# Reshaping an antibody interface against a DUF3888 protein

The target is a DUF3888 domain-containing protein from Bacillaceae. Its site spans strands, neighboring loops and a helical surface, mixing charged side chains with hydrophobic patches.

Target sequence: MKMGKKDVIEEKLLRFAAPNLYQKMVDVFSSYNIHSYDIYATVVKQEKGYDLTLRFSQSFSQSVTAFVSFEQAKNPDEEVTSFLKETAEKCKNQLISDYYKMIKL

Starting antibody Fv: VH: EVQLVESGGGLVKPGGSLRLSCAASGFTFSDHDMHWVRQTPEKRLEWVATIDDDGDDKYFPDSVKGRFTISRDNAKNSLYLQMNSLRAEDTAVYYCAREAIRTVRDPSRSLDVWGQGTTVTVSS VL: DIVMTQTPLSLSVTPGQPASISCKSSQRSQYETLNAYFNWYLQKPGQSPQLLIYYTSKRASGVPDRFSGSGSGTDFTLKISRVEAEDVGVYYCMQLLVYPHTFGGGTKVEIK

Computed backbone of the complex, before any changes:
């Protein structure tokens, strides 16, 4: 029996879909004192890799996106590490900004 | 200068065969997935075939699957479309198109370079 | 298959006036997944199609800032803030998210 085509795009948690990439993210973010629960990381599986979305800040209102090949997901390279470091720095700066907003309120 | 040049179009009878070529220059051809897109006399655009950068994966819509094959020769910077069992509805201008490279920071898919097209007419 | 429906089929625009073209996807796209795979192409008279907008809203190299794209989910829009004579041609939307890749039916823009 032939299954019909699925038109629904399924988002999955990074830690289940690509555990090596997830661990790399955790390691990089921990060096910026950012805990893994401060980041909501998801992927959509595509033909040659993952559409990666990292969400952070209050109610996960900030996000960044990237494309990561299957090989990069298994063996994160400098391109991926550089992206994660830039994202960690953005996240750190946003957490600082959120703290100043809280004090002023 | 980045360029794609199609050739091999012509007049052919229904049931016939034709082979289109696309010559690439000005970029690293072997880095790019490549496509064939056709434009009907009614000016509709229809995707016809995709081949990945190393030639291992090939994709077709149902309208041409089993009749068309796509291939590439990365040493010659060339893309090919073999069209068999041609029908009147295959009459179109055939374009080759380059897919942009996706990177971590530039994750979009697009057809960023198109050739001039070659005309295929299937008529009794 | 994702059907891409463009409206209107044609526009006749006075020079300097705005124009707007709609493209609707037959398939729901959650979390803006389609956005990275949604493009606009322009085919000027006698020319091949050329990339105009990619990633829903990003202008290709050399495209003037009077062109803007927007949208998410199933509804996408191309706007021209002030139409010029060089903007004449047929505009097509396209998705590259799933096979088969599909185009809209085209919108012809002309100057009256």
């Amino acid at each position: 029996m032939k299954m019909g085509k699925k038109d629904v795009i399924e988002e999955k948690l990074l830690r289940f879909a690509a555990p090596n990439l997830y661990q790399k993210m955790v390691d990089v973010f921990s060096s910026y004192n950012i805990h893994s629960y401060d980041i909501y990381a998801t992927v959509v599986k595509q033909e040659k890799g993952y559409d990666l979305t990292l969400r952070f800040s209050q109610s996960f209102s900030q996000s960044v996106t990237a494309f990561v090949s299957f090989e990069q997901a298994k063996n994160p390279d400098e391109e991926v590490t550089s992206f994660l470091k830039e994202t960690a720095e953005k996240c750190k700066n946003q957490l600082i900004s959120d703290y100043y907003k809280m004090i002023k309120l | 200068e980045v360029q794609l040049v199609e050739s091999g179009g012509g007049l052919v009878k229904p049931g016939g065969s034709l082979r289109l070529s696309c010559a690439a220059s000005g970029f690293t051809f072997s880095d790019h997935d490549m496509h064939w897109v056709r434009q009907t006399p009614e000016k509709r655009l229809e995707w016809v075939a995709t081949i990945d950068d190393d030639g291992d994966d090939k994709y077709f819509p149902d309208s041409v699957k089993g009749r068309f094959t796509i291939s590439r020769d990365n040493a010659k910077n060339s893309l090919y479309l073999q069209m068999n069992s041609l029908r009147a509805e295959d009459t179109a201008v055939y374009y080759c198109a380059r897919e942009a490279i996706r990177t971590v920071r530039d994750p979009s898919r697009s057809l960023d370079v198109w050739g001039q097209g070659t005309t295929v007419t299937v008529s009794s | 298959d994702i059907v891409m429906t463009q409206t209107p089929l044609s526009l006749s625009v006075t020079p300097g006036q705005p124009a707007s073209i709609s493209c609707k996807s037959s398939q729901r796209s959650q979390y803006e997944t389609l956005n990275a795979y949604f493009n606009w192409y322009l085919q000027k008279p006698g020319q091949s199609p050329q990339l105009l907008i990619y990633y829903t809203s990003k202008r290709a190299s050399g495209v003037p800032d009077r062109f803007s794209g927007s949208g998410s989910g199933t509804d996408f829009t191309l706007k021209i803030s002030r139409v010029e004579a060089e903007d004449v041609g047929v505009y097509y939307c396209m998705q590259l998210l799933v096979y088969p890749h599909t185009f809209g039916g085209g919108t012809k823009v002309e100057i009256k």

The prefixes H: and L: mark the antibody's heavy and light chains, target residues have no prefix, and numbering is sequential along each chain. All structures here are predicted, and each effect comes from comparing computed interfaces rather than from measurement.

At the start, CDR-H3 lies against F67 and F83 and forms salt bridges with D51 and E86. H:D33 and H:D53 pair with K48, while H:Y59 and L:Y99 hydrogen-bond to E47. The light chain also reaches I9, E11, Q46, D51 and T65. Each variant is built on the best design so far and compared with it.

## The helix at E86 and the loop at E47 and K48

The first variant combines H:R105→G, H:S110→A and L:F38→L, and the calculation strongly disfavors it. H:R105 hydrogen-bonds to S82 and forms a salt bridge with E86, whereas glycine only grazes E79. The other positions have no stable target contact, so losing the arginine is the likeliest cause, though effects on loop shape remain possible.

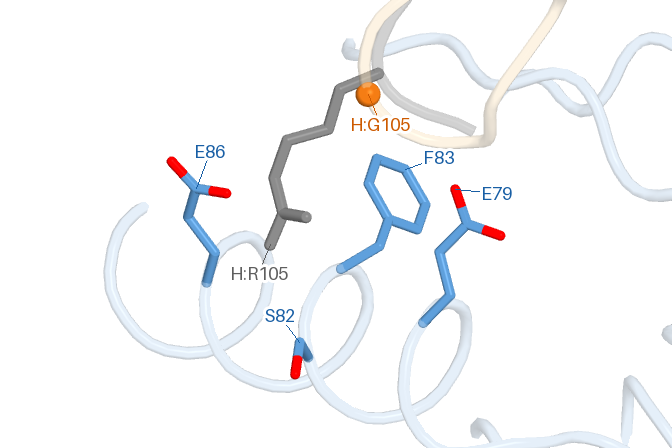
H:R105→G is shown with the old side chain in gray, the new residue in orange, and target residues E79, S82, F83 and E86 in blue. Dashes in these pictures mark polar contacts in a single prediction; the description keeps to bonds found in a majority of the models.

With H:D33→I, H:Y59→F and L:L97→R, the antibody is less likely to bind, by the model. Isoleucine gives up the salt bridge to K48, although H:D52 and H:D54 now pair with that lysine. Phenylalanine rests against G4 and E47 but lacks the hydroxyl that bonded to E47. Arginine keeps the I9 contact while bringing charge to a hydrophobic spot. Any of these could contribute.

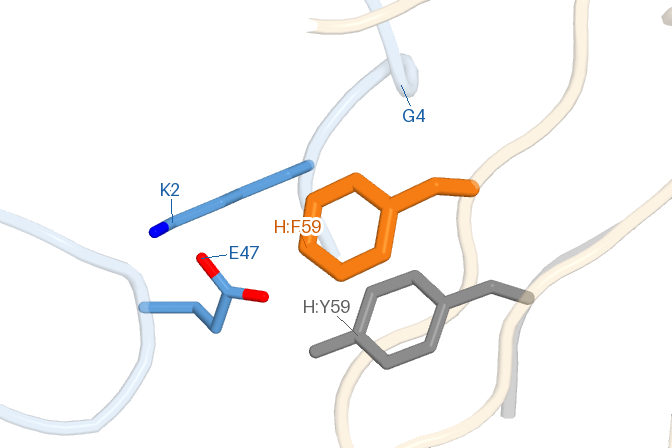
H:Y59→F is shown with target residues K2, G4 and E47.

H:D33→Q, H:T103→M and L:L97→W together are disfavored by the calculation. The pose shifts, with tryptophan still against I9 and methionine as peripheral as the threonine it replaces. Glutamine loses the K48 salt bridge, and H:D52 again steps in. Both variants lacking H:D33 fall behind, which suggests that neighboring aspartates are imperfect substitutes.

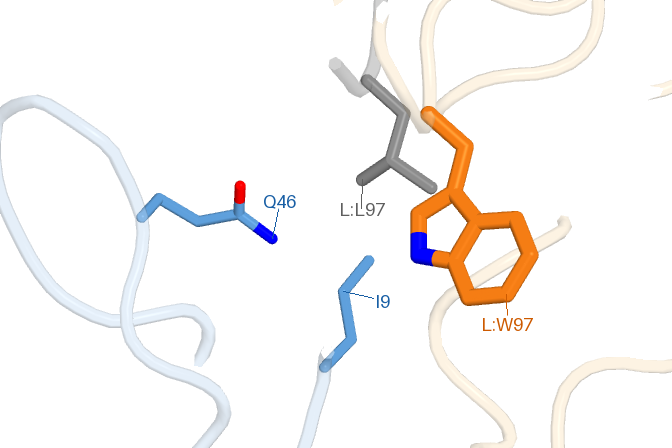
L:L97→W is shown with target residues I9 and Q46.

Next come L:E32→T, L:N35→K and L:Y99→R, a set the calculation favors. Arginine replaces tyrosine's hydrogen bond and packing at E47 with a salt bridge, a plausible source of the gain. L:T32 also picks up contact with I9, while L:K35 makes no lasting contact and L:Y31 leaves E11. All three mutations are carried forward.

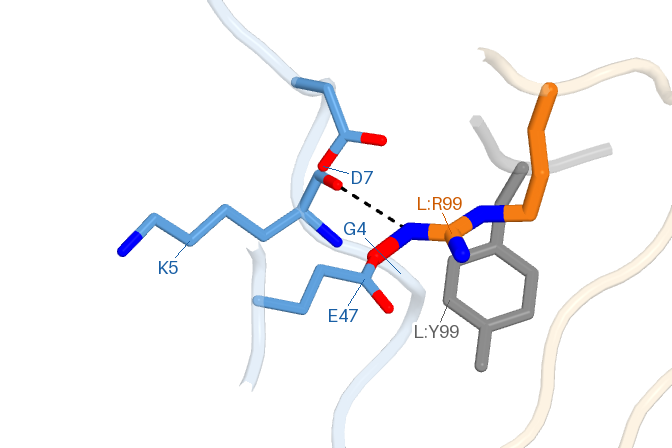
L:Y99→R is shown with target residues G4, K5, D7 and E47.

## The strands at D51 and F67, and the patch at I9

A variant carrying H:R102→F, H:T103→S and L:Y31→L is far less likely to bind, by the model. It cannot be placed reliably on the target, so only the old contacts offer clues. H:R102 pairs with D51 and lies against F67, while the other two residues merely brush the surface. Phenylalanine cannot supply that charge pairing, making it the main suspect.

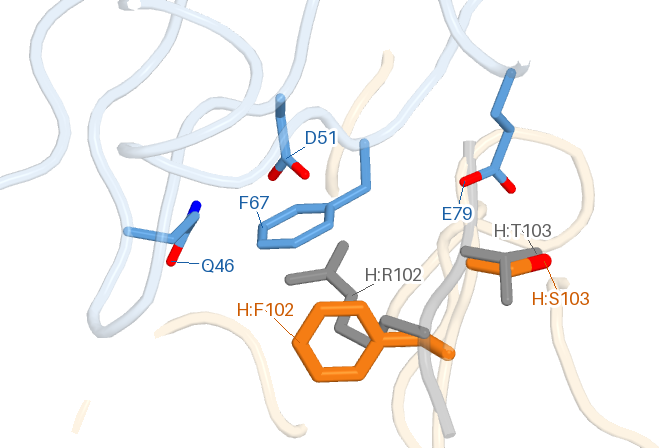
H:R102→F and H:T103→S are shown with target residues Q46, D51, F67 and E79.

Introducing H:K58→T, L:T32→E and L:V98→Q leaves the prediction about level. The restored glutamate loses contact with I9, but L:T33 takes it up, perhaps in compensation. Glutamine skims D7 and I9 as valine does, and H:T58 stays off the target. The salt bridge from H:D53 to K48 disappears without an evident net cost. These mutations are not kept.

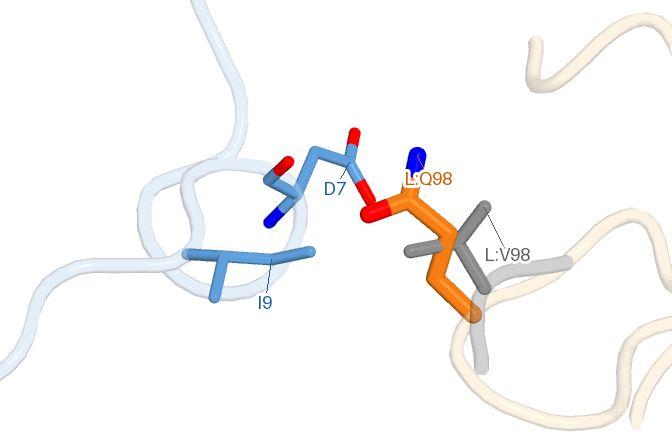
L:V98→Q is shown with target residues D7 and I9.

## Around the glutamates E47 and E86

The combination H:D57→E, H:K58→G and L:R99→G is disfavored by the calculation. Glycine removes the light chain's salt bridge to E47, while the heavy-chain positions have at most a glancing contact before or after. This supports a role for L:R99, although two new glycines could also loosen their loops.

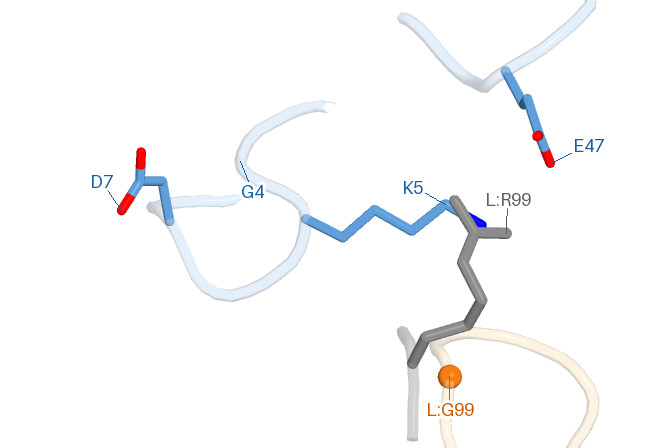
L:R99→G is shown with target residues G4, K5, D7 and E47.

H:D52→R, H:Y59→V and H:R105→Y make binding less likely in the model. Tyrosine lies along E79, S82, F83 and E86 and hydrogen-bonds to E86 and the F83 backbone, but the salt bridge is gone. Valine loses the G4 contact, H:R52 replaces an acid near the positive K48, and H:D57 now sits close to the like-charged E47. Poorer charge matching may outweigh the added packing.

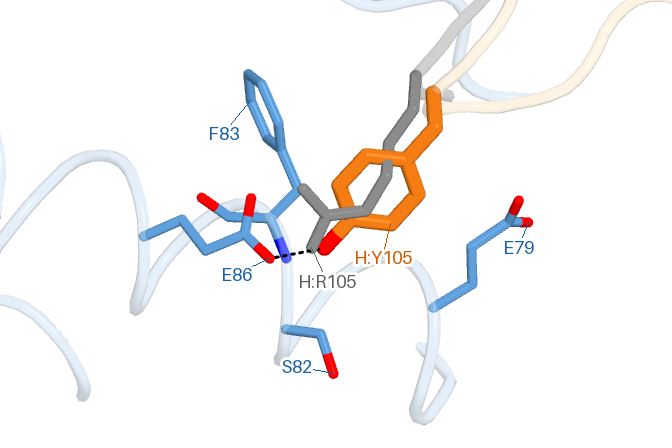
H:R105→Y is shown with target residues E79, S82, F83 and E86.

## CDR-L1 and CDR-H3 along the strands

The light-chain set L:T33→A, L:L34→G and L:V98→Q is favored by the calculation. The pose shifts, and alanine settles against D51 and T65, whereas threonine had no stable contact. The unchanged L:Y31 now meets V44 and hydrogen-bonds to Q46 and D51. Neither L:G34 nor L:Q98 engages the target, so the smaller CDR-L1 residues may work by letting the loop reseat. All three mutations join the best design so far.

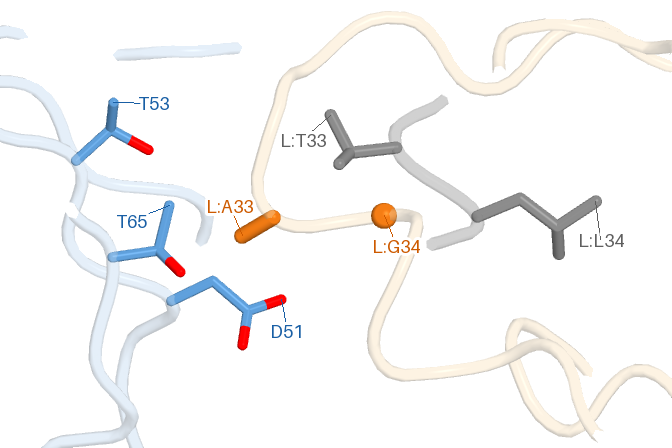
L:T33→A and L:L34→G are shown with target residues D51, T53 and T65, with the old binder laid onto the new pose.

With H:K58→T, L:Y37→F and L:H101→Y, the calculation shows no clear preference. L:Y37 lies against Q46 and D51 and hydrogen-bonds to D51, while phenylalanine only grazes them. The other positions stay out of contact. The hydroxyl appears dispensable here, possibly because L:Y31 also bonds to D51. The variant is set aside.

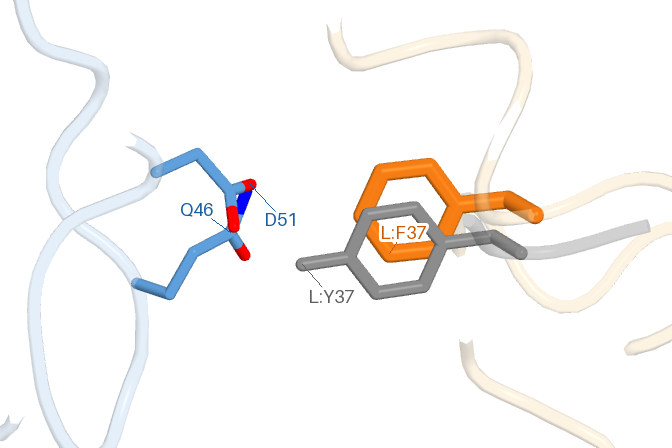
L:Y37→F is shown with target residues Q46 and D51.

H:R102→L, L:A33→K and L:L97→W are strongly disfavored as a group, and the model finds no dependable pose. Leucine cannot maintain the salt bridge to D51. Lysine may also crowd the space alanine occupies against D51 and T65, and tryptophan adds bulk at the I9 contact. Their separate effects cannot be resolved.

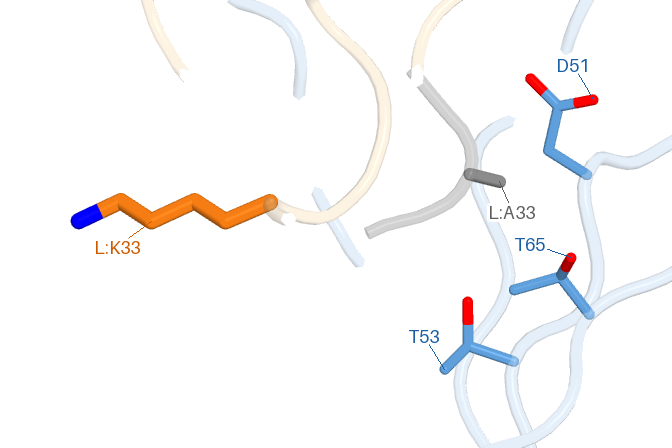
L:A33→K is shown with target residues D51, T53 and T65, with the variant laid onto the earlier design's pose.

Another variant brings together H:R102→V, L:A33→R and L:Y37→D. By the model it is much less likely to bind, and its placement is uncertain. The H:R102 salt bridge is again removed, and a long side chain again replaces the alanine beside T65. Aspartate would also put negative charge where tyrosine bonds to D51, inviting repulsion.

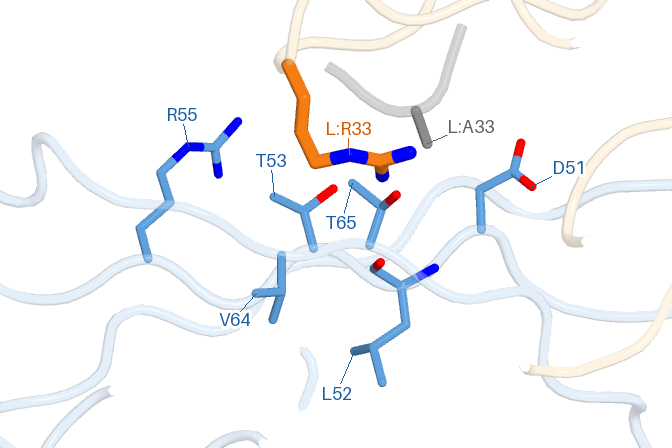
L:A33→R is shown with target residues including D51, T53, R55 and T65, with the variant laid onto the earlier design's pose.

H:S108→G, L:Y37→F and L:K58→N yield a design that is more likely to bind, by the model. Phenylalanine again gives up the D51 hydrogen bond, and the other two positions have no stable contact before or after. Elsewhere, L:Q30 gains packing against I9 and L:T32 bonds to E11, while L:T32 leaves T65 and L:A33 leaves D51 and T65. The mutated residues' own contacts do not explain the gain, which may come from loop rearrangement. All three mutations are retained.

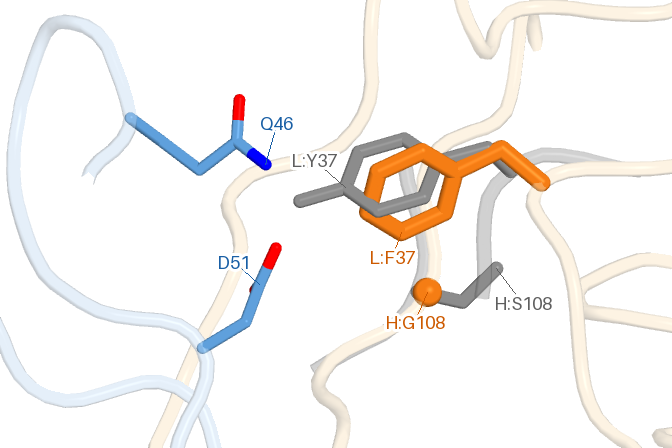
L:Y37→F and H:S108→G are shown with target residues Q46 and D51.

For H:R102→L, H:V104→M and L:F37→L, the predicted likelihood of binding falls sharply. H:L102 still lies against F67 but loses the D51 salt bridge. Methionine keeps the backbone bond to F67 and extends its packing to A66 and V80, yet loses the backbone bond to E79. L:L37 meets Q46, and L:Y55 loses its bond to T65. New contacts, including a salt bridge from H:R109 to E47, apparently cannot offset these polar losses.

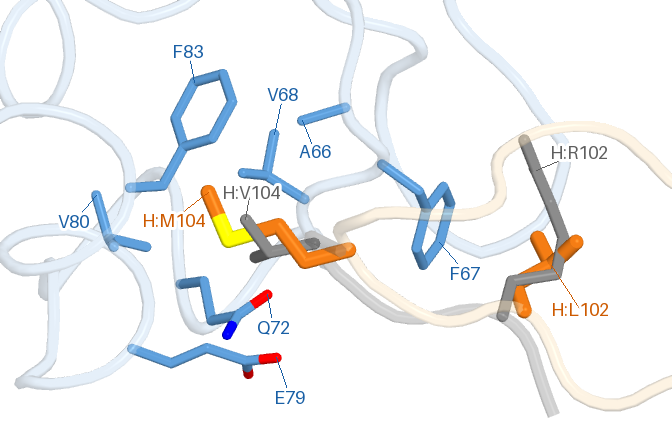
H:V104→M and H:R102→L are shown with target residues including A66, F67, E79, V80 and F83.

## CDR-H2 and the rim of the interface

H:K58→T, H:S110→A and L:H101→Y make little difference to the calculation and are not adopted. None of these positions holds a contact with the target in either form. Tolerance of H:S110→A here also makes it a less likely culprit in the first variant.

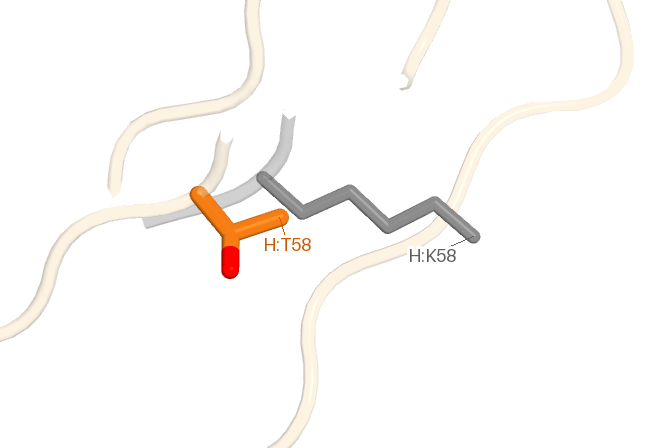
H:K58→T is shown with no target residue close enough to be drawn.

A variant with H:D31→K, H:D52→S and H:K58→T is neither favored nor disfavored. Serine gives up only a faint contact with K48, and the other positions remain off the target. The bond from L:T32 to E11 is lost without a clear penalty. The best design so far stays unchanged.

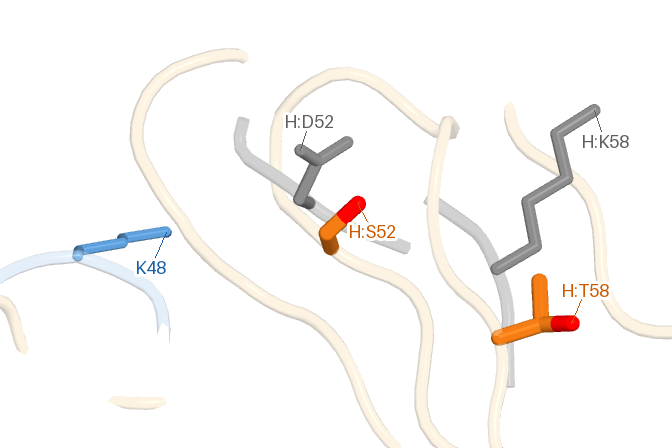
H:D52→S and H:K58→T are shown with target residue K48.

## The whole interface

The overall best design carries H:S108→G together with L:E32→T, L:T33→A, L:L34→G, L:N35→K, L:Y37→F, L:K58→N, L:V98→Q and L:Y99→R. The calculation strongly favors it over the start and predicts its interface with confidence.

Final sequence: VH: EVQLVESGGGLVKPGGSLRLSCAASGFTFSDHDMHWVRQTPEKRLEWVATIDDDGDDKYFPDSVKGRFTISRDNAKNSLYLQMNSLRAEDTAVYYCAREAIRTVRDPGRSLDVWGQGTTVTVSS VL: DIVMTQTPLSLSVTPGQPASISCKSSQRSQYTAGKAFFNWYLQKPGQSPQLLIYYTSNRASGVPDRFSGSGSGTDFTLKISRVEAEDVGVYYCMQLLQRPHTFGGGTKVEIK

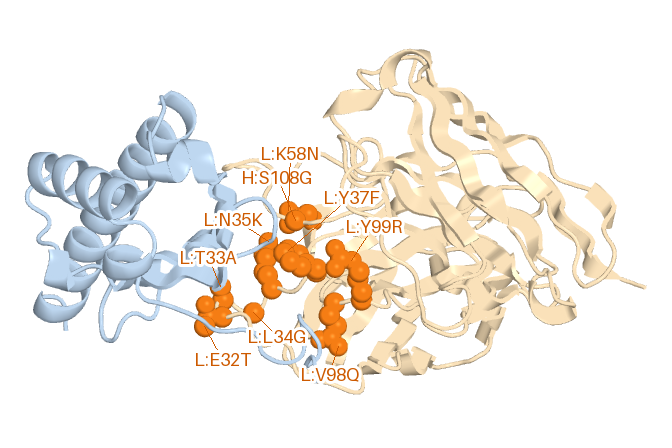
The whole final complex is shown with the target in pale blue, the binder in pale orange, and side chains that differ from the start as orange spheres.

The predictions favor a binder that matches this target's exposed charges: arginine at H:102 for D51, at H:105 for E86 and at L:99 for E47, and aspartate at H:33 for K48, with H:D53 in a supporting role. H:R102 has the strongest case, since every variant replacing it is strongly disfavored, although none changes it alone.

Hydrophobic contacts complete the modelled interface. H:V104 lies against F83 and bonds to F67 backbone to backbone, H:P107 covers A66 and F67, and L:L97 meets I9. In CDR-L1, the favored arrangement has small residues at L:33 and L:34, with L:Y31 hydrogen-bonding to Q46 and D51 and L:T32 to E11 and R55. Nearby, L:Y55 offers its hydroxyl to T65.

The predictions argue against trading the main salt bridges for uncharged bulk or glycine. More tentatively, they discourage long basic side chains at L:33 and acids close to D51 or E47. Rim positions such as H:31, H:58, H:110 and L:101 appear to tolerate change but offer little predicted gain.